An Aromatic Anchor in a Basic Rim: Stepwise Edits to an Antibody Fv against a Bacterial DUF2218 Protein

The site examined here posed a mixed chemical problem. A greasy patch of phenylalanine, valine and proline lay beside lysine, arginine and histidine side chains, while acidic residues stood close by. A binder had to bury the first, answer the charge of the second and still accommodate the third. The target was a bacterial DUF2218 domain-containing protein, and the binder was an antibody Fv, a paired VH and VL. All structures and binding outcomes below were computed from predicted complexes; none has been measured.

Target sequence: MTLLAAHARVATPTPERYVTRLCKHFAHKVEVERDEGHGRIAFPFGTCTLDAEPDTLVMRVEGDDAEAVSRLEDVVTRHLHGFVPAGESLAVTWTAA

Starting binder: VH: QVQLQQSGAELVRPGTSVKVSCKASGYDFTDYAIEWIKQRPGQGLEWIGVIWPDFDYVNYNEKFRVKATLTADKSSSTAYMQLSSLTSDDSAVYFCARARFRYWGQGTLVTVSA VL: DIVMTQAAPSVPVTPGESVSISCRSSKSVVNSFGHNSLFWFLQRPGQSPQVLIYRASNRYSGVPDRFSGSGSGTAFTLRISRVEAEDVGVYYCMQSVQPPLTFGSGTRLEIK

The predicted pose of the binder on its target:
């Protein structure tokens, strides 16, 4: 079975904050593993990993097909945007791996 | 006071369709998936599938992939299950349950009679 | 599909005594986070199923402590101590480690 993958590198001065916020949000919905600066979220249609690098949030998704990857991208991006403070924006561009 | 209120019993003819509703209250509907379960009279429990309103995602037991269609209306906090091409094998009580199964609807009896 | 087997279709009990109900799975129900994804339910006549246990051994709030779950991997037990008349019904195990979610065939608890 071949997994498809994509990633996004998001410029932000607070990458660990977003790892924490996303993981805490999804933890009451799905299984989540969180470590210092790292998160893994097991959605029913694939997985998302989150890594805080200096001034960068790295988001990676893996799924069984293109539809699963697209759904992962949409869900993660929508929720990330929901945590962005008023008057700020984050550019999210997904790149196939 | 989480509650799942299901629509009433249905008596229907073979070859027709039926739509069962499951109205959720007492919590944010998008926070939890809704599971659907079939129980034939005097028999055990079968999982039909799950709908995740927040993810716009449905997953079916393959046995029910053609038989059942799961949808949800976020604005009314209501999940739906449509059963198509009904036969006597579809006569059962159908339950909805919230993810993690703490809360169940009261069940909807569907009787398919010629 | 993971097959869930409850070998005993019924178990008679005298009120006040203890019983154990067994459940086995055809594959491990341990998820990628190390949790046993195993539920126990009671269905009383004419009612919806009621969850008792999640993750093999954790009681939901409001479930009496005379219900306890144990086991891991592929073998699980629900123990009911000091059985009361209201415990009569059918007990099901269920795995949620992978779709399709599957139930055991049920074990009916009967008062002698």
């Amino acid at each position: 079975m071949t997994l498809l993958a994509a990633h996004a590198r998001v410029a932000t001065p607070t990458p660990e904050r977003y790892v924490t916020r996303l993981c805490k949000h999804f933890a009451h919905k799905v299984e989540v593993e969180r470590d210092e600066g790292h998160g893994r979220i097991a959605f029913p249609f694939g997985t998302c990993t989150l890594d805080a690098e200096p001034d960068t949030l790295v988001m990676r998704v893996e799924g069984d097909d293109a539809e699963a990857v697209s759904r992962l991208e949409d869900v993660v991006t929508r929720h990330l945007h929901g945590f962005v403070p008023a008057g700020e924006s984050l550019a999210v561009t997904w790149t196939a791996a | 006071q989480v509650q799942l209120q299901q629509s009433g019993a249905e008596l229907v003819r073979p070859g027709t369709s039926v739509k069962v509703s499951c109205k959720a209250s007492g919590y944010d509907f998008t926070d939890y998936a809704i599971e659907w379960i079939k129980q034939r009279p005097g028999q055990g429990l079968e999982w039909i599938g799950v709908i995740w309103p927040d993810f716009d995602y449905v997953n079916y037991n393959e046995k029910f992939r053609v038989k059942a269609t799961l949808t949800a209306d976020k604005s009314s906090s209501t999940a739906y299950m449509q059963l198509s091409s009904l036969t006597s094998d579809d006569s059962a009580v159908y339950f909805c349950a919230r993810a993690r199964f703490r809360y169940w609807g009261q069940g909807t009896l569907v009787t398919v009679s010629a | 599909d993971i097959v869930m087997t409850q070998a005993a279709p019924s178990v008679p009990v005298t009120p006040g005594e203890s019983v154990s109900i067994s459940c086995r799975s055809s594959k491990s129900v341990v998820n990628s986070f190390g949790h046993n994804s195993l539920f126990w339910f009671l269905q009383r006549p004419g009612q919806s199923p009621q969850v008792l246990i999640y993750r093999a051994s954790n009681r939901y709030s409001g479930v009496p402590d005379r219900f306890s779950g144990s086991g891991s991997g592929t073998a699980f037990t629900l123990r009911i101590s000091r059985v009361e008349a209201e415990d009569v019904g059918v007990y099901y195990c269920m795995q949620s480690v992978q779709p399709p979610l599957t139930f055991g065939s049920g074990t009916r608890l009967e008062i002698k």

Residues were numbered sequentially along each chain. In the starting model, VH Phe55 lay on the greasy patch, against target residues Phe26, Phe43, Pro44, Phe45 and Val75. VH Trp52 and Tyr57 flanked it, and VH Asp54 formed a salt bridge with target Lys29. On the other side, VL Phe33 packed around target Val32 and Ala42, and VL Arg55 paired with target Glu31. Each step below edited the best design so far, called the parent.

Step 1. Regarding the target, the VH Phe55Ile variant was predicted to be a far worse binder than the parent, which was retained. Phe55, in CDR-H2, had covered the greasy patch from target Phe26 to Val75. No reliable pose was predicted for Ile55, so its contacts are unknown. The smaller, non-aromatic side chain may have filled the patch less well.

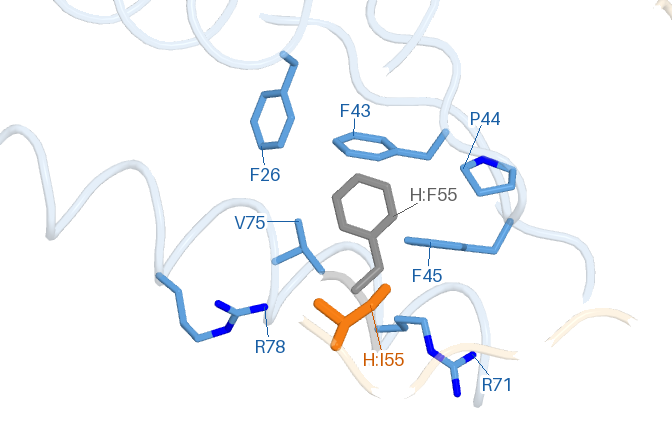
VH Phe55Ile laid onto the parent's pose, with the old side chain gray, the new one orange and target residues including Phe26, Phe43, Pro44 and Phe45 blue. These views use one predicted model apiece and draw its polar contacts as dashes; a bond that most other predictions lack is treated as absent in the text.

Step 2. VH Asp54Ala/Tyr57Met with VL His35Gln/Arg55Ile was expected to lower affinity for the target greatly, and the parent stood. Asp54 had paired with target Lys29, VL Arg55 with target Glu31, and Tyr57 had packed on target Pro44, Phe45 and Arg71; VL His35 had only brushed Glu31. The model gave no dependable placement for the variant. Removing two charged partners plausibly contributed, but the four edits cannot be separated.

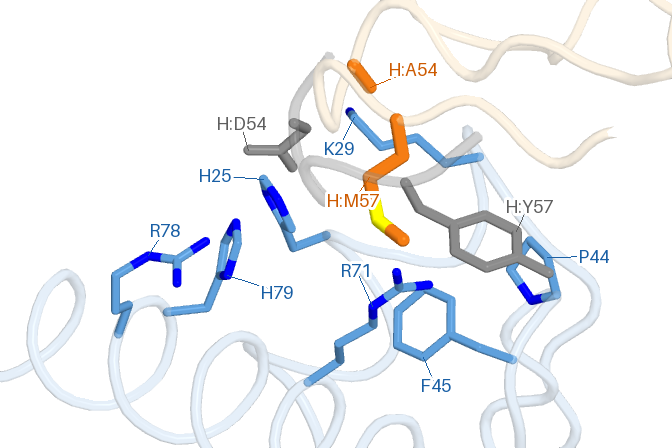
VH Tyr57Met and Asp54Ala near target Lys29, Pro44, Phe45, Arg71 and His79.

Step 3. I would call VH Trp52His/Phe55Val/Arg100Trp with VL Phe33Met a clear loser for binding the target, as predicted; the parent was kept. Trp52 had packed on target Val30 and Pro44, Phe55 on the greasy patch, and VL Phe33 on target residues from Glu31 to Ala42, while Arg100 had made only slight contact. The variant's interface could not be modelled with confidence. Three aromatic contacts were altered together, a likely but unresolved cause.

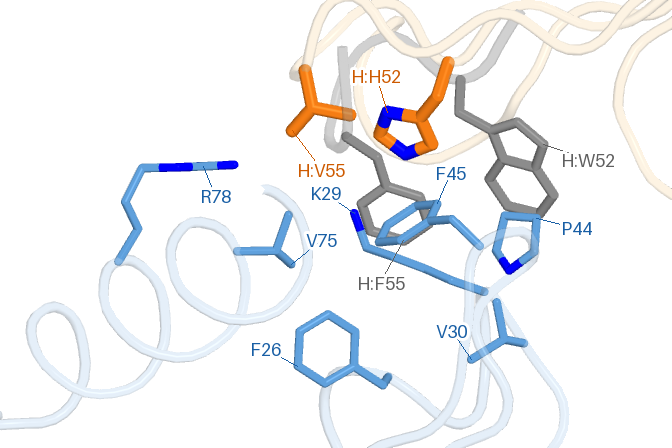
VH Phe55Val and Trp52His laid onto the parent's pose, near target Phe26, Val30, Pro44 and Phe45.

Step 4. On a first pass, VH Tyr32Pro/Arg100Lys seemed, by prediction, to help binding, and it became the new parent. Tyr32, in CDR-H1, had only grazed target His28, and Pro32 made no steady contact. Lys100, in CDR-H3, kept a light touch on target Lys29 but not Arg100's contacts with Ala27 and Val30. Phe55 also lost its packing on target Val30. These contacts do not explain the gain, nor can it be assigned to either edit.

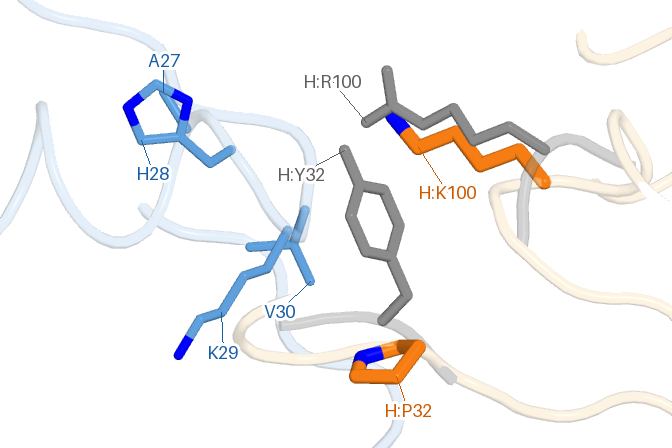
VH Arg100Lys and Tyr32Pro beside target Ala27, His28, Lys29 and Val30.

Step 5. Once VH Trp52Tyr was made, the binder was predicted to grip the target about as tightly as the parent did, so the parent was unchanged. Tyr52 kept the packing on target Pro44 but lost that on Val30. Meanwhile VH Asp54 and Phe55 gained packing on target Lys29. The retained aromatic ring, with these compensating contacts, may account for the even result.

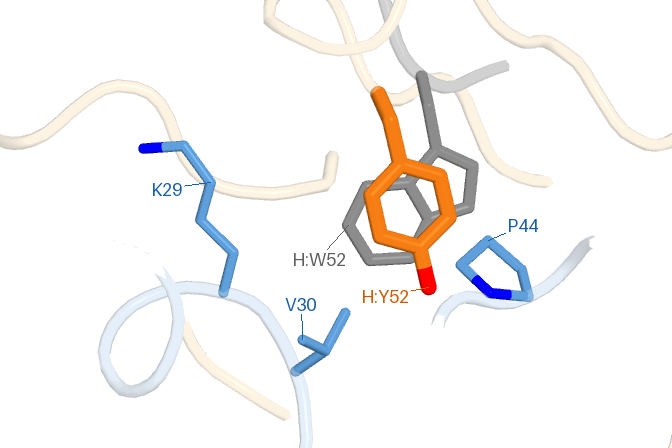
VH Trp52Tyr with target Lys29, Val30 and Pro44.

Step 6. VH Thr30Ser/Asp31Asn/Asp56Arg/Tyr57Gln was, in the predictions, a large loss for binding, and it was not carried forward. Thr30 and Asp31 had only brushed target Lys29 in this parent. The backbone of Asp56 had hydrogen-bonded to target Arg71, and Tyr57 had packed on Pro44, Phe45 and Arg71. The new contacts could not be modelled reliably. Loss of the Tyr57 ring is one plausible contributor among four edits.

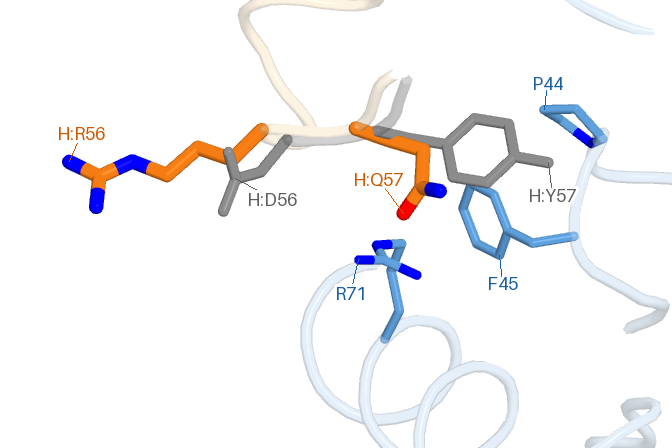
VH Tyr57Gln and Asp56Arg laid onto the parent's pose, near target Pro44, Phe45 and Arg71.

Step 7. Regarding the target, the VH Pro32Tyr/Phe55Leu variant was predicted to be a far worse binder than the parent, which stayed in place. Pro32 had held no steady target contact, whereas Phe55 had packed on target Phe26, Phe43, Pro44, Phe45 and Val75. No firm pose emerged for the pair. The smaller Leu55 may have covered less of the patch, though Pro32Tyr was not tested apart from it.

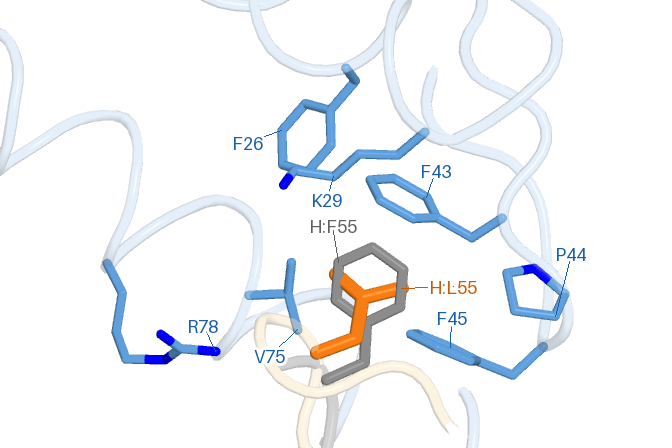
VH Phe55Leu near target Phe26, Phe43, Pro44, Phe45 and Val75.

Step 8. VH Asp56Glu/Tyr57Lys was expected to lower affinity for the target by a wide margin, and the parent remained. Asp56 had offered a backbone hydrogen bond to target Arg71, and Tyr57 had packed on that residue, Pro44 and Phe45. The variant's arrangement was too uncertain to read. Lys57 would have replaced an aromatic ring with a positive charge near Arg71, a plausible source of the loss, although Asp56 had changed too.

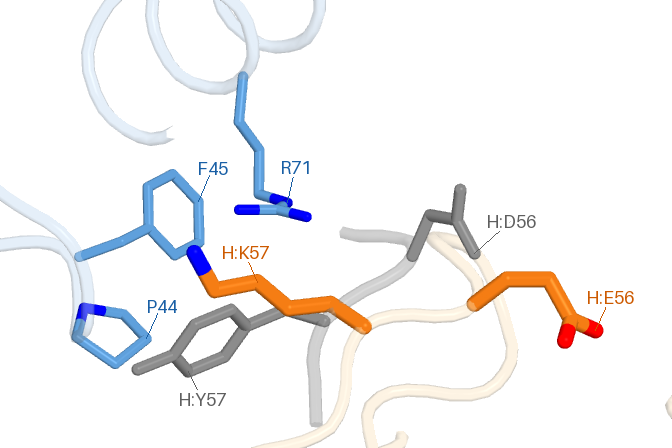
VH Tyr57Lys and Asp56Glu laid onto the parent's pose, near target Pro44, Phe45 and Arg71.

Step 9. I would call VH Phe55Leu with VL Phe33Tyr a decided loser for binding the target, again by prediction; the parent was kept. Phe55 had covered the greasy patch, while VL Phe33, in CDR-L1, had packed on target Glu31, Val32, Glu33, Arg40 and Ala42. Neither replacement could be placed with confidence. Tyr33 would have brought a polar hydroxyl to a partly greasy pocket, but its effect was not isolated.

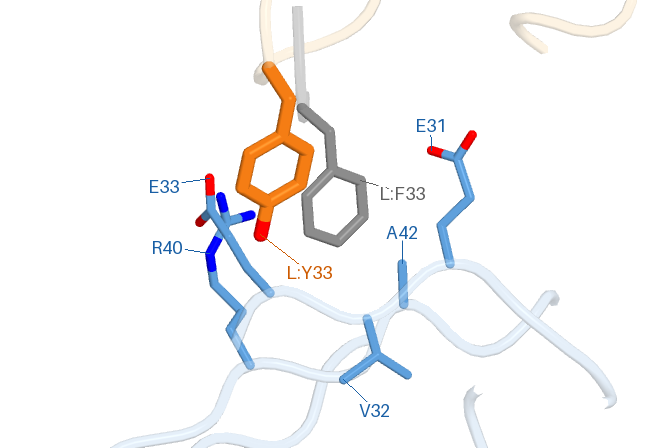
VL Phe33Tyr laid onto the parent's pose, with target Glu31, Val32, Glu33, Arg40 and Ala42.

Step 10. A quick pass on VH Trp52Tyr/Ala99Met/Arg102Gly with VL Phe33Tyr suggested, computationally, that it hurt binding badly, and the parent was retained. Trp52 had packed on target Val30 and Pro44, and VL Phe33 on its neighboring strands; Ala99 and Arg102 had made no steady contact. The variant's pose was unreliable. Since Trp52Tyr alone had been neutral in this same parent, the loss probably arose from the other edits or their combination.

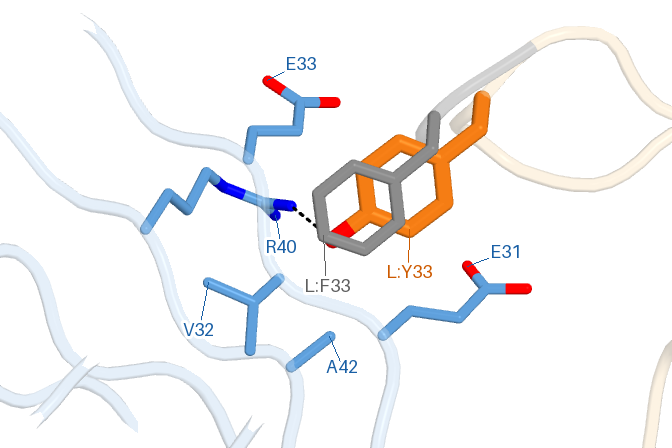
VL Phe33Tyr with target Glu31, Val32, Glu33, Arg40 and Ala42.

Step 11. Once VH Pro32Tyr/Trp52Tyr/Arg102Asp with VL Pro99Val was made, the binder was predicted to grip the target more tightly than the parent did, and it became the new parent. Tyr32 now packed on target His28, and Tyr52 kept Pro44 but not Val30. Asp31 gained a backbone hydrogen bond to target Lys29, and Asp54 a hydrogen bond to His25. VL Asn31 and His35 lost hydrogen bonds to target Glu31. Asp102 and VL Val99 touched nothing steadily. The added VH contacts may have outweighed the VL losses, but no single edit earned the credit.

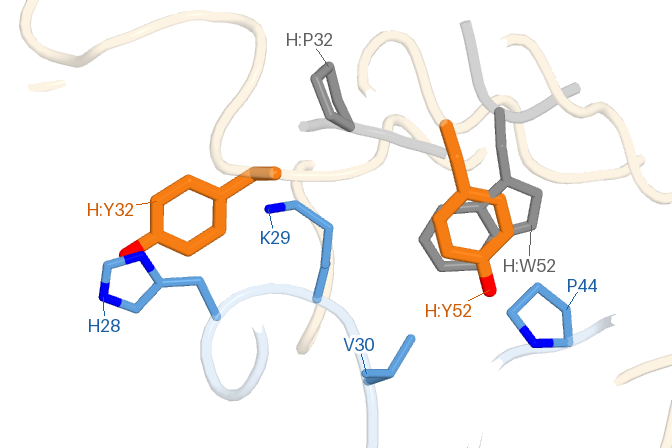
VH Trp52Tyr and Pro32Tyr with target His28, Lys29, Val30 and Pro44.

Step 12. VH Ile34Met/Asp54Glu/Phe55Leu with VL Leu101Tyr was a large predicted loss for binding, so the parent stood. Glu54 kept the salt bridge with target Lys29 and the hydrogen bonds to His25 and His79, but lost the backbone hydrogen bond to Arg78. Leu55 packed only on target Phe43, Phe45 and Val75, having lost Phe26, Lys29, Val30 and Pro44. Met34 and VL Tyr101 made no steady contact. The reduced coverage at position 55 fits the loss without proving its cause.

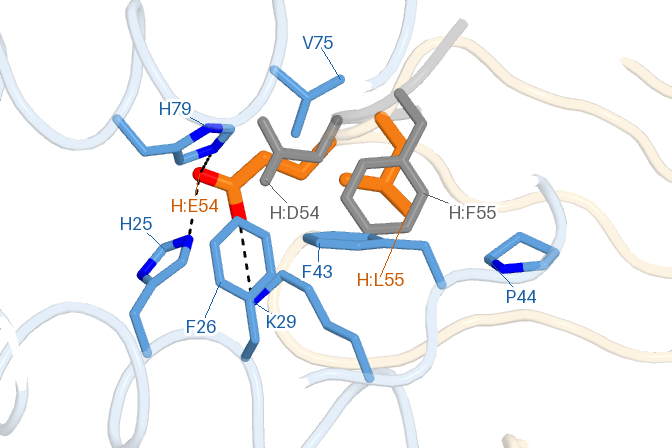
VH Phe55Leu and Asp54Glu with target His25, Phe26, Lys29, Phe43 and His79.

Step 13. Regarding the target, the VH Ala99Gly variant was predicted to be a better binder than the parent, and it was carried forward. Ala99, in CDR-H3, had lightly touched target His28 and Lys29; Gly99 made no steady contact. Phe55 lost a backbone hydrogen bond to target Arg71, and Lys100 a salt bridge with Glu31. The listed contacts therefore do not explain the improvement, although this edit was tested alone.

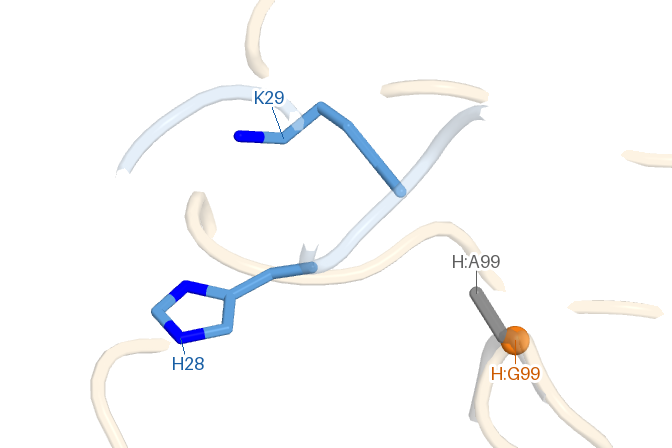
VH Ala99Gly beside target His28 and Lys29.

Step 14. VH Phe55Leu with VL Leu101Tyr was expected to leave affinity for the target essentially intact, and the parent was not replaced. Leu55 still packed on target Phe26, Lys29, Phe43 and Phe45, though no longer on Val30, Pro44 or Val75. VH Asp31 gained packing on His28, and VL Tyr101 remained without steady contact. The greasy contacts that Leu55 preserved may explain why the change was tolerated here.

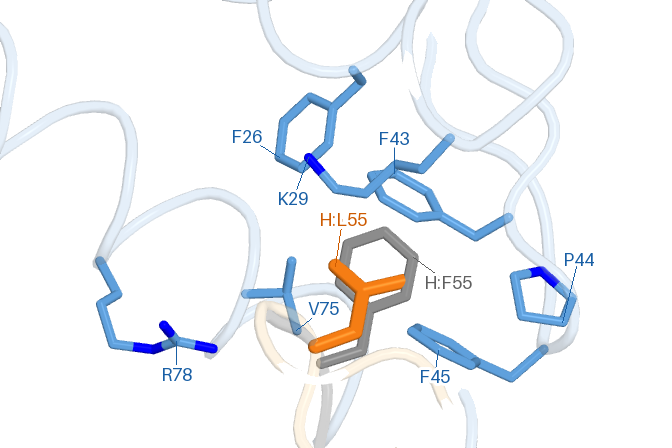
VH Phe55Leu with target Phe26, Lys29, Phe43, Pro44, Phe45 and Val75.

Step 15. I would call VH Asp31Tyr/Phe55Arg/Tyr57Gln with VL Ser32Gly a heavy loser for binding the target, on the computed ranking; the parent was kept. Phe55 and Tyr57 had covered the greasy patch and its Arg71 edge, while the backbones of Asp31 and VL Ser32 had hydrogen-bonded to target Lys29 and Arg40. No credible pose was available for the variant. Placing a charged Arg55 on the greasy patch was probably unfavorable, but the edits came together.

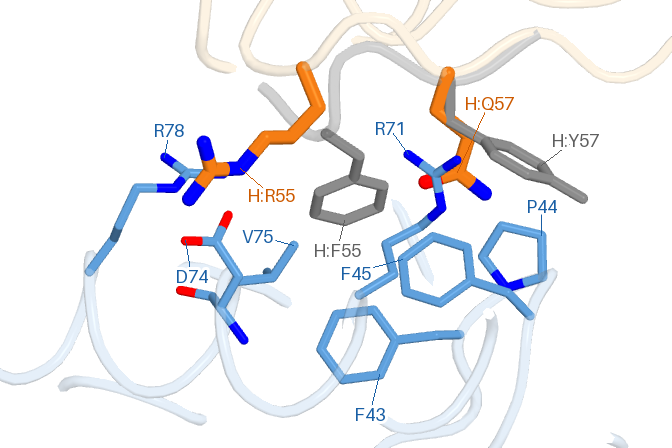
VH Phe55Arg and Tyr57Gln laid onto the parent's pose, near target Phe43, Pro44, Phe45, Arg71 and Val75.

Step 16. A quick pass on VH Asp54His/Phe55Leu indicated, by prediction, that it hurt binding severely, and the parent survived. Asp54 had paired with target Lys29 and hydrogen-bonded to His25 and His79. The variant's contacts could not be resolved. Because Phe55Leu had been tolerated in this parent alongside VL Leu101Tyr, suspicion fell on losing the acid at position 54, though Asp54His was never tested alone.

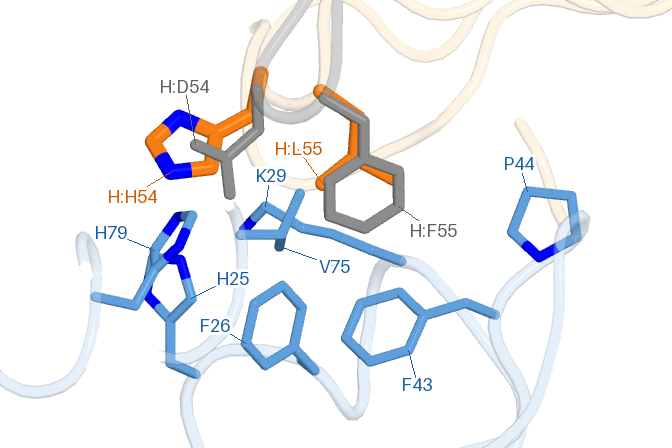
VH Phe55Leu and Asp54His with target His25, Phe26, Lys29, Phe43 and His79.

The best design overall was therefore the Ala99Gly variant of step 13. Relative to the start it carried VH Trp52Tyr/Ala99Gly/Arg100Lys/Arg102Asp and VL Pro99Val, with VH Tyr32 restored. It was predicted to bind far better than the start, with moderate confidence in its interface.

Final binder: VH: QVQLQQSGAELVRPGTSVKVSCKASGYDFTDYAIEWIKQRPGQGLEWIGVIYPDFDYVNYNEKFRVKATLTADKSSSTAYMQLSSLTSDDSAVYFCARGKFDYWGQGTLVTVSA VL: DIVMTQAAPSVPVTPGESVSISCRSSKSVVNSFGHNSLFWFLQRPGQSPQVLIYRASNRYSGVPDRFSGSGSGTAFTLRISRVEAEDVGVYYCMQSVQVPLTFGSGTRLEIK

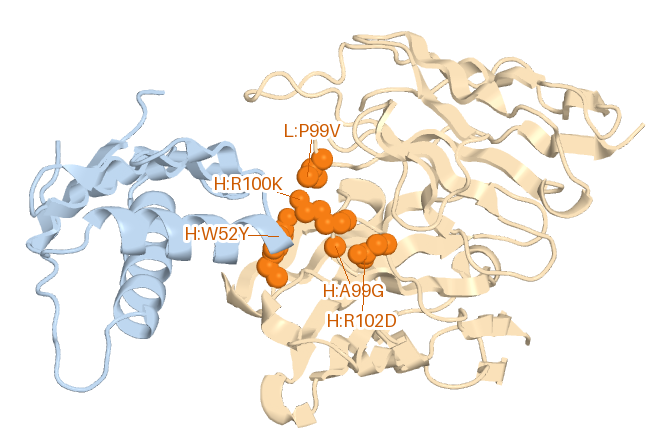
The whole final complex, with the target pale blue, the binder pale orange and the side chains that differ from the start shown as orange spheres.

What this target wanted, according to the predictions, was an aromatic VH anchor with an acid beside it. Position 55 favored Phe over the greasy patch; Leu was tolerated once, but Ile failed alone, and Val and Arg failed in company. Position 57 favored Tyr against Pro44, Phe45 and Arg71, since every set containing Met, Gln or Lys there lost. Position 52 accepted either Trp or Tyr. At position 54, Asp suited the basic cluster of Lys29, His25 and His79; sets with Ala, His or even Glu fared badly, though none isolated the change. Small Gly was favored at position 99, for reasons the contacts did not reveal. On VL, Phe33 and Arg55 were best kept, the one for packing and the other for pairing with Glu31, although their replacements were tested only among other edits. The predictions thus advise against polar or charged side chains on the greasy patch, and against giving up the acid that faces Lys29.